The target is the IclR-type effector-binding domain of AllR, a transcriptional repressor from Escherichia coli. The site spans helices, loops and a strand, mixing aromatic and charged side chains. Every structure and binding effect described here is a computational prediction, not a measurement.

Target sequence: VLSVAGPFMRRLMLLSGETVNVAIRNGNEAVLIGQLECKSMVRMCAPLGSRLPLHASGAGKALLYPLAEEELMSIILQTGLQQFTPTTLVDMPTLLKDLEQARELGYTVDKEEHVVGLNCIASAIYDDVGSVVAAISISGPSSRLTEDRFVSQGELVRDTARDISTALGL

The binder is a 124-residue nanobody that starts as: QVQLQESGGGLVQAGGSLRLSCTTSGRTYRLRVVSWFRQAPGEEREFVGAIDLLSGSTYYADSVKGRFTISRDNAKNTFYLQMNSLKTEDTAVYYCAATRFISGFKKPERYDYWGQGTQVTVSS

The predicted pose of the binder on its target:
């Protein structure tokens, strides 16, 4: 994924003005495997290999929304729905509704659900057989990546994820 | 790679019923979603409904919910759109479409494969 994603990550970073991440699922967590920091002094930054909760991070939810409900339920039964912030989705019906909306839109929204002050928008990357293999995201301060930008930025992240998925199938 | 062919369109009176078929062929083994869209003259393609081939879940636009039903027959590689209680505003060319990806499945630009369409006309 990373060998293909670089040019798309750079375009996304330039167009969004926010840090771009690529994450994979490892068991019950999302793991950051790639990052391209935006130019702003106030920005999201985390070490590669950082682990994120699947239910409470934008990238984590993007690794979940393509999965069948049986697999989703199995994962969540093992992890629980730990509360990280006041906006974390902490019950199954609420999480499932959020994931259904993400499937319809093509992107997830993490409105300070993992870290107060941080918003994230992510979308799933698929391999040539249609399995989700990664998520691409933008993350930034909620004061800059504001709610009125979620639709336009979500579409940008969604389109970028599709371009990467298409390139993987070549 | 994947070919889609709609059939079953025609003229029907308001309140009537019609069943459309979408037959799939080619490299169908990785399709994730099959959907129906419709387009009236001078309008953009509108989402009608979808079936997620992984889960079997179906989704419908609000304008058709409760009146239209999607089903599949795996032995015939065919998907059906049962349209009941038809209204004159249901008049359109109906398309089936397919994609490998669940992301954004209500948006027509997310679909890789399209049929040529079948006309449905509902008279008053």
């Amino acid at each position: 994924v990373l060998s293909v994603a670089g040019p798309f990550m750079r375009r996304l970073m330039l167009l969004s003005g926010e840090t771009v991440n690529v994450a994979i699922r490892n068991g019950n967590e999302a793991v950051l495997i790639g990052q391209l920091e935006c130019k702003s002094m106030v920005r999201m930054c985390a070490p590669l290999g950082s682990r994120l909760p699947l239910h409470a991070s934008g990238a984590g939810k993007a690794l979940l929304y393509p999965l069948a409900e049986e697999e989703l339920m199995s994962i969540i039964l093992q992890t629980g729905l730990q509360q990280f912030t006041p906006t974390t989705l902490v019950d199954m019906p609420t999480l499932l509704k959020d994931l259904e909306q993400a499937r319809e839109l093509g992107y997830t929204v993490d409105k300070e659900e993992h870290v107060v002050g941080l918003n994230c928008i992510a979308s799933a990357i698929y391999d040539d057989v249609g399995s989700v293999v990664a998520a691409i995201s933008i993350s930034g301060p909620s004061s800059r990546l504001t709610e009125d930008r979620f639709v336009s930025q979500g579409e940008l992240v969604r389109d970028t994820a599709r371009d990467i998925s298409t390139a993987l199938g070549l | 790679q994947v070919q889609l062919q709609e059939s079953g369109g025609g003229l029907v009176q308001a309140g009537g019923s019609l069943r459309l078929s979408c037959t799939t062929s080619g490299r169908t083994y990785r399709l994730r979603v099959v959907s129906w869209f419709r387009q009236a003259p001078g309008e953009e393609r509108e989402f009608v409904g979808a079936i997620d081939l992984l889960s079997g879940s179906t989704y419908y636009a609000d304008s058709v919910k409760g009146r239209f039903t999607i089903s599949r027959d795996n032995a015939k590689n065919t998907f059906y759109l049962q349209m009941n209680s038809l209204k004159t505003e249901d008049t359109a060319v109906y398309y089936c479409a397919a994609t490998r990806f669940i992301s954004g499945f209500k948006k027509p630009e997310r679909y890789d494969y399209w049929g040529q369409g079948t006309q449905v006309t509902v008279s008053s």

Numbering runs sequentially along each chain, not by an antibody scheme. Each mutant is built on the best design so far, called the baseline.

## Mutant 1

In the binder's CDR3 loop, Ser103 hydrogen-bonds to target Tyr65 and Tyr126, and Gly104 makes a backbone hydrogen bond with target Arg103. Would you expect S103D/G104A to destabilise the complex?

No, predicted stability stays about the same, and the baseline stands. Asp103 keeps the Tyr126 bond and Ala104 the backbone bond, while gains and losses elsewhere may cancel.

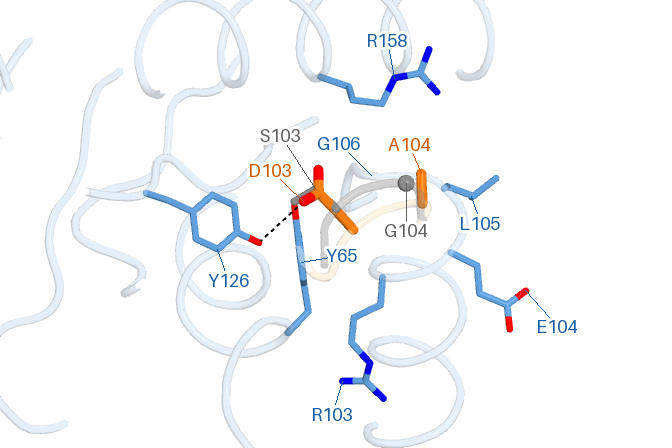
S103D/G104A near target Tyr65, Arg103 and Tyr126, with old side chains gray, new ones orange and target residues blue. Each close-up shows one of several predicted models, with close polar atoms joined by dashes; a bond that most other predictions lack is treated as absent in the text.

## Mutant 2

Binder Tyr59 rests on target Glu100, Ser103 bonds to both target tyrosines, and Phe105 lies against target Arg103 and Glu104. Is it true that Y59R/S103W/F105Y would impair recognition?

True, predicted recognition is greatly impaired. No reliable pose emerges, so the responsible mutation is unclear.

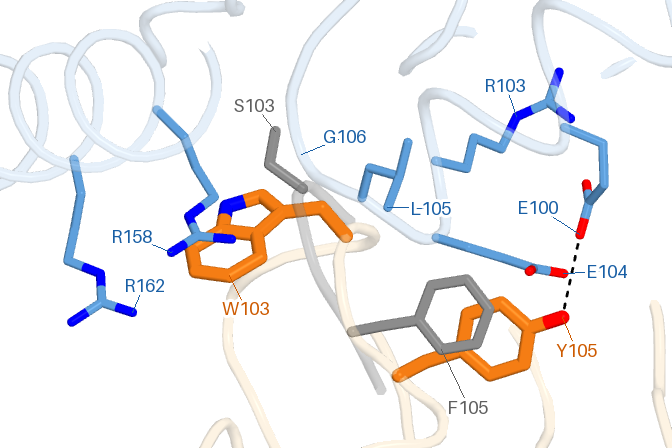
S103W/F105Y near target Arg103, Glu104 and Arg162.

## Mutant 3

Binder Arg110, in CDR3, forms a salt bridge with target Asp159 and lies against target Arg158 and Arg162. Is predicted binding worse or better with R110Y?

Better, and this becomes the baseline. Tyr110 still touches both arginines and hydrogen-bonds to Arg158 and Asp159. A neutral ring probably preserves packing while relieving repulsion between positive charges.

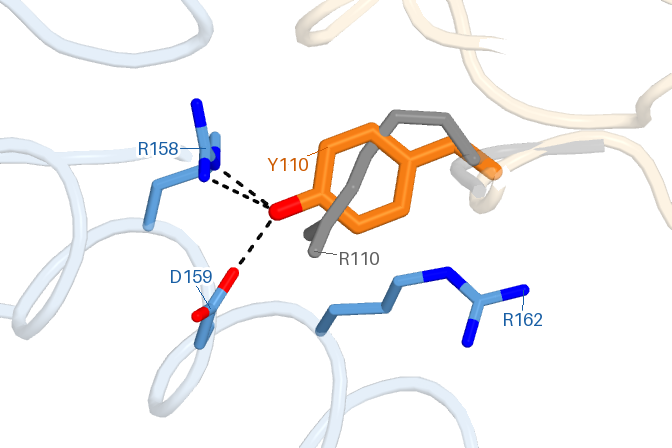
R110Y beside target Arg158, Asp159 and Arg162.

## Mutant 4

Binder Phe105 covers target Arg103 and Glu104. Is F105H predicted to improve on the baseline?

No, it is a large step backward, with no dependable pose. The smaller, more polar histidine may be a poor cover for the carbon stretches of those side chains.

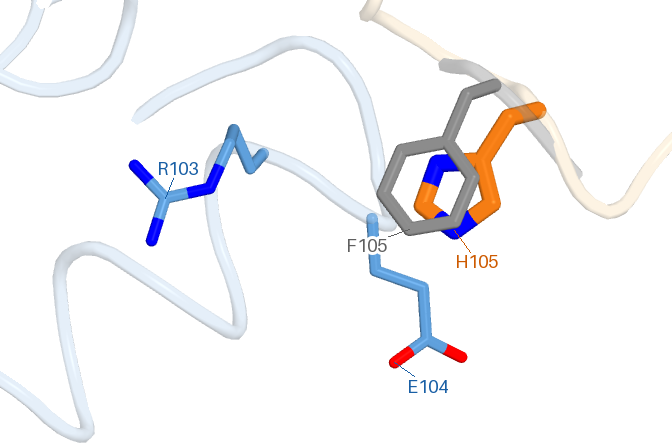
F105H beside target Arg103 and Glu104.

## Mutant 5

Binder Ile102 nestles among target Tyr65, Pro66 and Arg103, Gly104 bonds to that arginine's backbone, and Glu109 has no steady partner. Would you expect I102D/G104H/E109S to destabilise the complex?

Yes, it is likely much less stable, and its pose is uncertain. Putting a charge in isoleucine's place is a plausible cause, though not an isolated one.

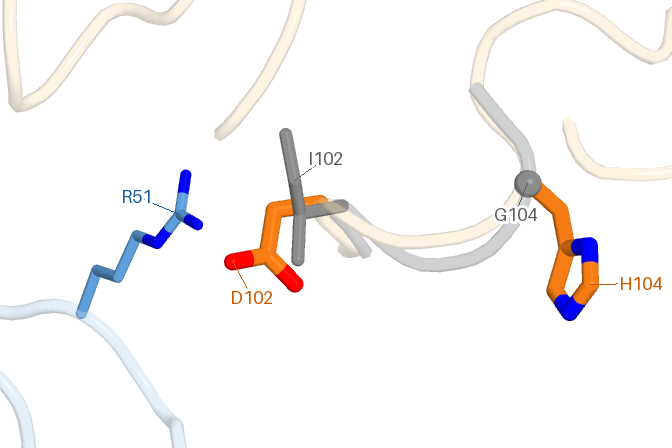
I102D/G104H near target Arg51, with the old binder overlaid on the new pose.

## Mutant 6

Binder Val34 (CDR1) and Ser55 (CDR2) lack steady contacts, while Ser103 bonds to target Tyr65 and Tyr126. Is it true that V34L/S55G/S103D would impair recognition?

Not true; predicted recognition improves, and all three mutations carry forward. Asp103 keeps both bonds, adds packing against target Gly106 and Tyr126, and bonds through its backbone to target Arg162. A carboxylate suits tyrosine hydroxyls, although Leu34 and Gly55, still without contacts, could help by shaping the loops.

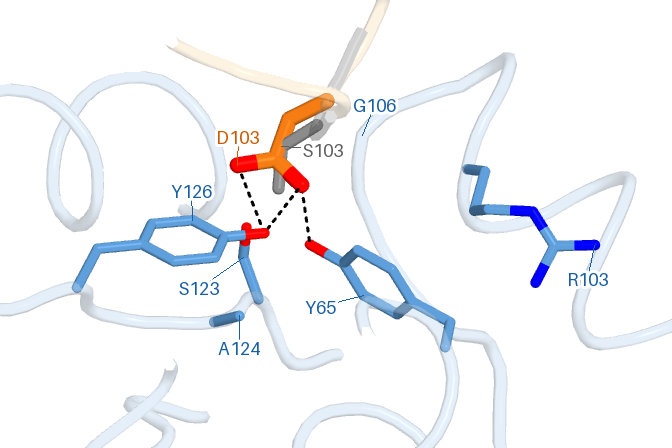
S103D among target Tyr65, Gly106 and Tyr126.

## Mutant 7

Binder Phe101 touches target Tyr126, Arg162, Ser165 and Leu170, and Tyr110 engages target Arg158, Asp159 and Arg162. Is predicted binding worse or better with F101I/Y110Q?

Far worse, with no trustworthy pose. Removing two rings together may cost too much packing in this baseline, but neither mutation can be blamed alone.

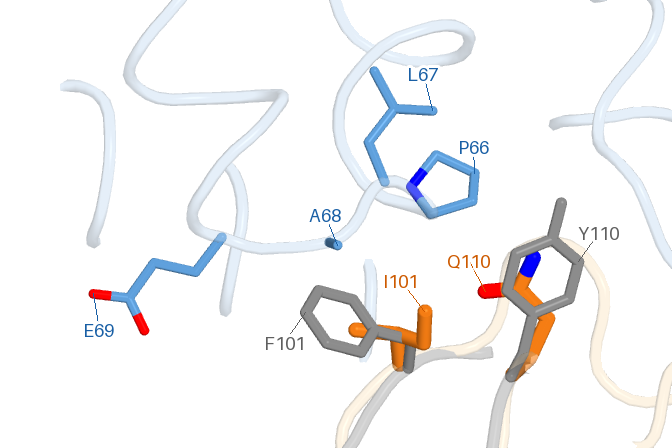
F101I/Y110Q near target Pro66 to Glu69, with the old binder overlaid on the new pose.

## Mutant 8

Binder Thr99 grazes target Arg162, Arg100 bonds to the backbone of target Leu170, and Phe101 covers the patch around target Tyr126. Is T99E/R100I/F101S predicted to be an improvement?

No, it falls far behind and cannot be placed reliably. Serine may be too small and polar for that patch, though the other mutations could contribute.

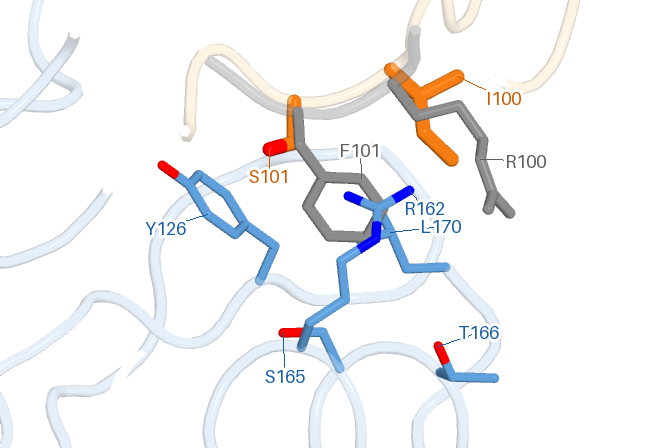
R100I/F101S near target Tyr126, Arg162 and Leu170.

## Mutant 9

Binder Arg32 bonds to the backbone of target Pro66, Asp103 to both target tyrosines, and Tyr110 to target Arg158 and Asp159. Would you expect R32V/D103W/Y110D to destabilise the complex?

No, predicted stability is about level, so the baseline stays. The binder shifts: Val32 loses contact, Trp103 spreads across target Tyr126, Leu170 and the helix bearing Arg162, and Asp110 forms a salt bridge with that arginine. These contacts seem to offset the lost bonds.

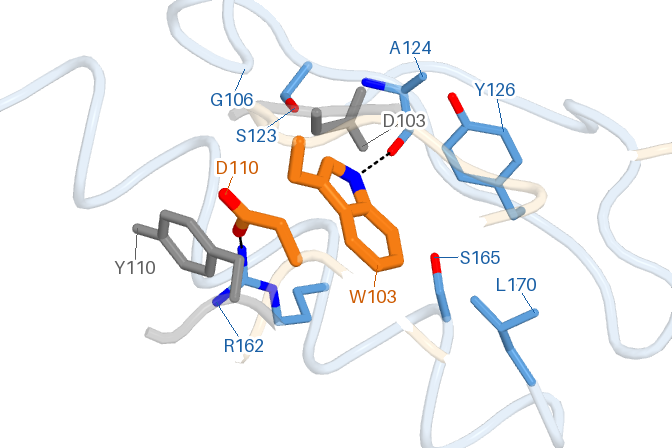
D103W/Y110D near target Ala124, Tyr126 and Arg162.

## Mutant 10

Binder Leu31 has no steady partner, Phe101 covers the target's Tyr126 patch, and Gly104 bonds to target Arg103. Is it true that L31I/F101I/G104A would impair recognition?

Not true; predicted recognition improves, making this the baseline. Ile101 touches target Tyr126, Arg162 and Leu170, Ala104 keeps the backbone bond, and Ile31 stays out of contact. Some hydrogen bonds elsewhere disappear, so contacts do not explain the gain. Alanine might stiffen the loop, though the first mutant included it without benefit.

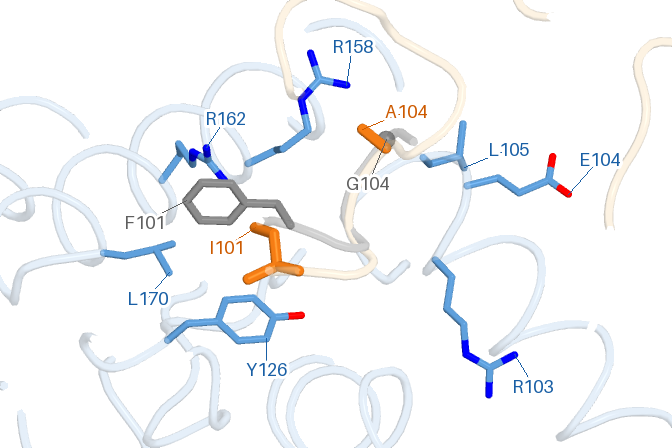
F101I/G104A near target Arg103, Tyr126 and Leu170.

## Mutant 11

Binder Arg100 leans on target Leu170, and Ile101 on target Tyr126, Arg162 and Leu170. Is predicted binding worse or better with R100L/I101T?

Worse. Leu100 still reaches Leu170, but Thr101 loses Arg162, and binder Lys106 loses its packing against target Glu104. Threonine probably offers too little nonpolar surface, although losing the arginine may also matter.

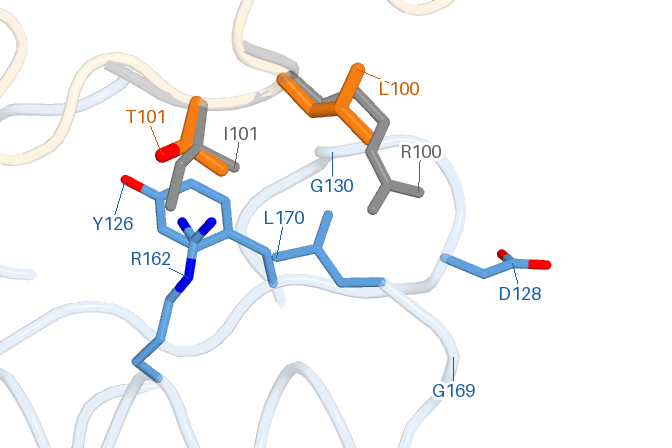
R100L/I101T near target Tyr126, Arg162 and Leu170.

## Mutant 12

Binder Arg100 touches target Leu170, Ala104 bonds to target Arg103, and Asp112 forms a salt bridge with target Arg162. Is R100W/A104R/D112H predicted to improve on the baseline?

No, it is a major step backward. Trp100 keeps its contact, but Arg104 sits close to target Arg158 and His112 only brushes Arg162. Adding positive charge and removing negative charge probably both suit this basic patch poorly.

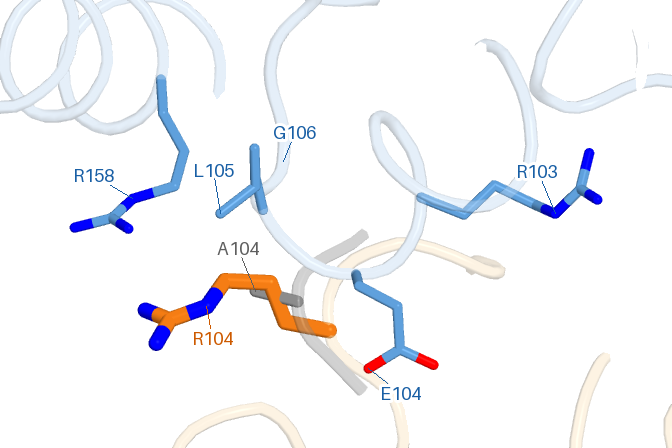
A104R near target Arg103, Leu105 and Arg158.

## Mutant 13

Binder Arg30 touches target Val129, Ile101 the target's Tyr126 patch, and Ile102 target Tyr65, Pro66 and Arg103. Would you expect R30H/I101Y/I102F to destabilise the complex?

Yes, it is likely destabilised severely, and no convincing pose remains. Two adjacent rings may overcrowd the space the isoleucines occupy.

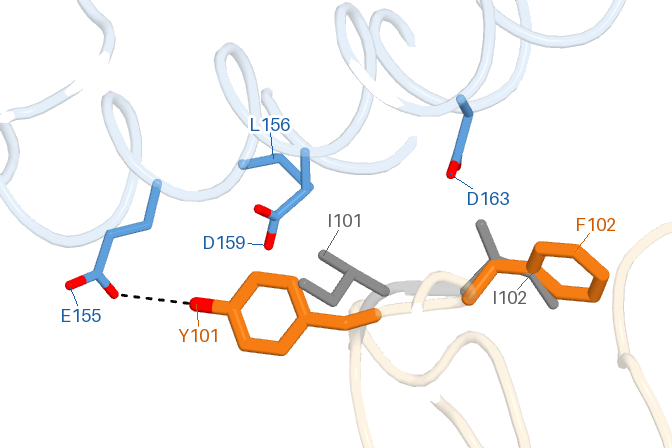
I101Y/I102F near target Glu155 and Asp159, with the old binder overlaid on the new pose.

## Mutant 14

Binder Arg30 meets target Val129, Ile101 rests on target Tyr126, and Asp103 bonds to both target tyrosines. Is it true that R30W/I101L/D103V would impair recognition?

True, predicted recognition drops sharply and the pose is unresolved. Valine's side chain cannot accept hydrogen bonds from the tyrosines, which is one possible reason.

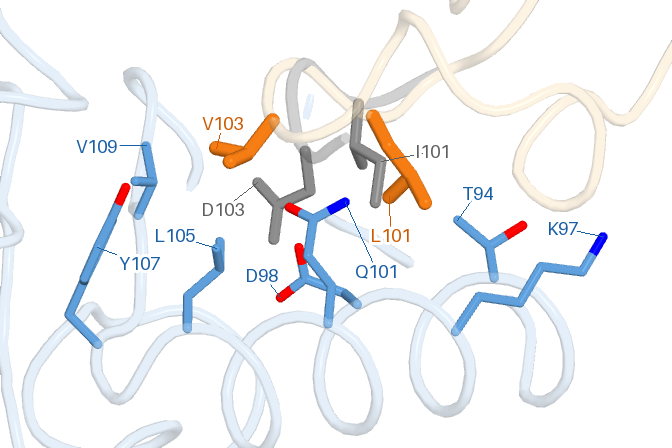
I101L/D103V near target Gln101, Leu105 and Tyr107, with the old binder overlaid on the new pose.

## Mutant 15

Binder Leu54 touches target Ala68, Asp103 links the target tyrosines, and Ala104 bonds to target Arg103. Is predicted binding worse or better with L54W/D103Y/A104G?

Much worse, with no reliable placement. Added bulk and a looser loop may combine badly, but size alone is a doubtful explanation, since the ninth mutant accommodates Trp103.

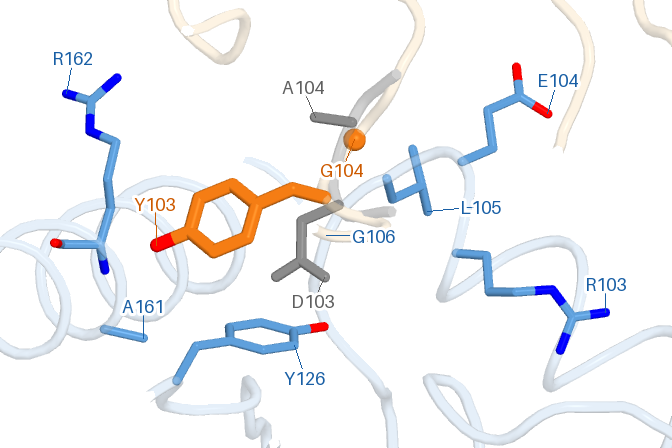
D103Y/A104G near target Arg103, Tyr126 and Arg162.

## Mutant 16

Binder Leu54 rests on target Ala68, and Tyr110 bonds to target Arg158 and Asp159. Is L54R/Y110Q predicted to be an improvement?

No, it is roughly equal and is not kept. Arg54 retains Ala68 and adds a salt bridge to target Glu71, while Gln110 bonds to target Arg162. These may compensate for the missing tyrosine.

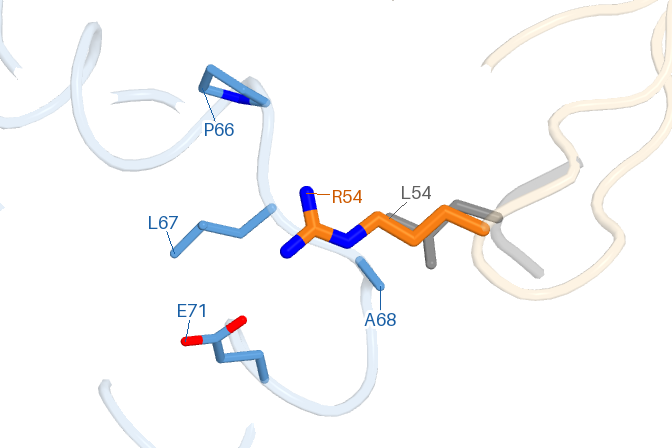
L54R beside target Ala68 and Glu71.

## Mutant 17

Binder Leu54, in CDR2, touches only target Ala68. Would you expect L54G to destabilise the complex?

No, stability likely stays the same, and the baseline is unchanged. Gly54 makes a backbone hydrogen bond with target Glu69, apparently a fair trade for the lost packing.

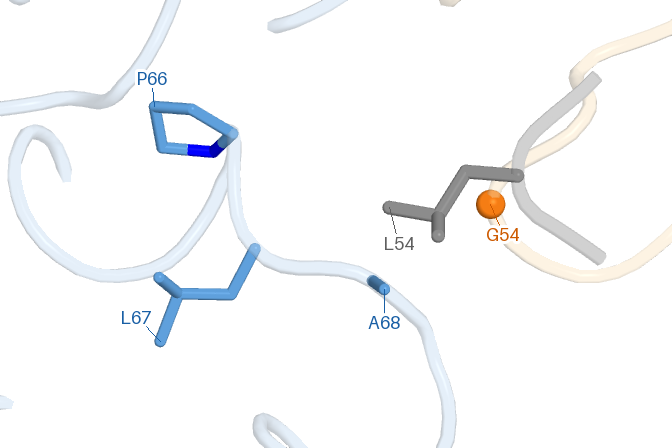
L54G near target Pro66, Leu67 and Ala68.

## Mutant 18

Binder Leu54 still touches target Ala68, while Thr99 now has no steady contact. Is it true that L54G/T99A would impair recognition?

Not true; predicted recognition improves slightly, and both mutations are kept. Gly54 again bonds to target Glu69. Comparison with L54G alone points to Ala99, but it has no steady contact, so any small benefit is presumably indirect.

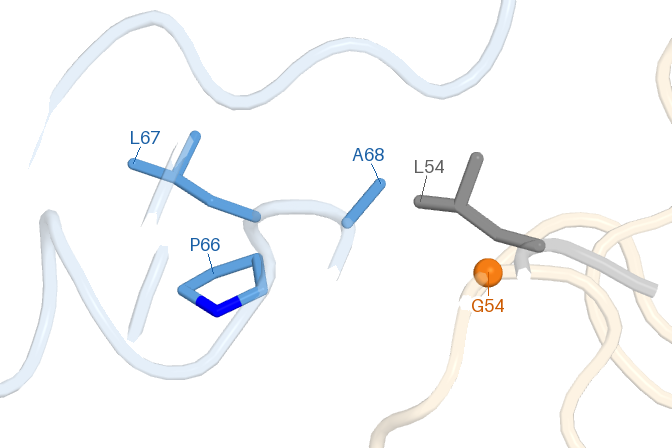
L54G beside target Pro66, Leu67 and Ala68.

## Mutant 19

Binder Thr58, in CDR2, makes no lasting target contact. Is predicted binding worse or better with T58I?

Neither; it is essentially unchanged, and the baseline stays. Ile58 also lacks a partner, which probably explains the indifference.

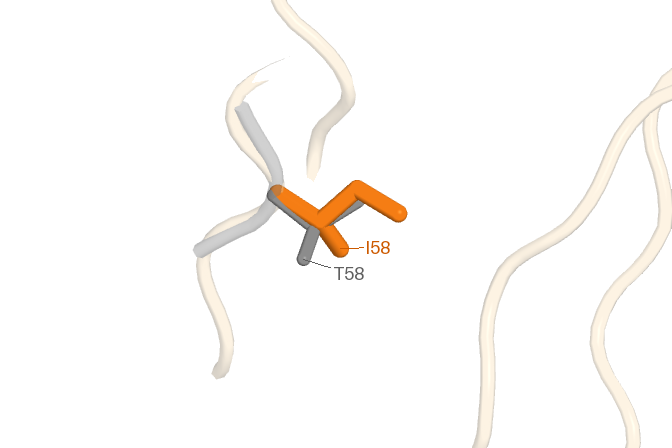
T58I, with no target residue close enough to draw.

## What this target wants

The best design is mutant 18, carrying L31I/V34L/L54G/S55G/T99A/F101I/S103D/G104A/R110Y, and it is predicted to bind far better than the start.

Final sequence: QVQLQESGGGLVQAGGSLRLSCTTSGRTYRIRVLSWFRQAPGEEREFVGAIDLGGGSTYYADSVKGRFTISRDNAKNTFYLQMNSLKTEDTAVYYCAAARIIDAFKKPEYYDYWGQGTQVTVSS

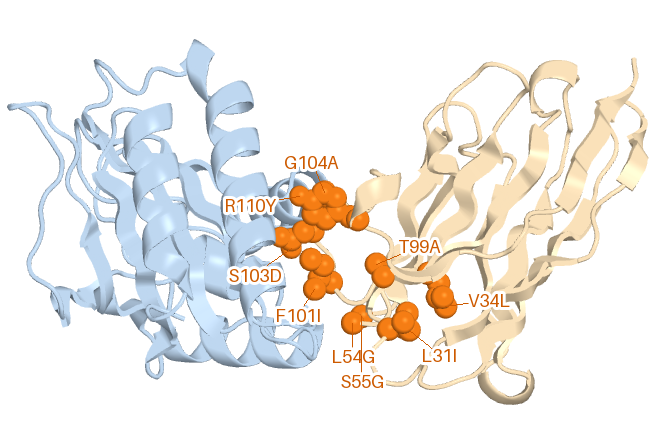
The final complex, with the target pale blue, the binder pale orange and side chains that differ from the start as orange spheres.

The predictions favor an interface carried by CDR3. It places hydrophobic Ile101 against target Tyr126 and Leu170, and Ile102 against target Tyr65 and Arg103. Binder Asp103 accepts hydrogen bonds from both tyrosines, and a small residue at 104 pairs with the target backbone. Binder Phe105 covers target Arg103 and Glu104, and Lys106 forms a salt bridge with that glutamate. At binder position 110, facing the target's arginines, neutral tyrosine is preferred to arginine. CDR2 positions 54 and 58 are more forgiving.

The predictions disfavor histidine at binder position 105. Less certainly, because the mutations come in groups, they also argue against small polar residues at 101, charge or extra bulk at 102, and changes that make the binder more positive near target Arg158 and Arg162.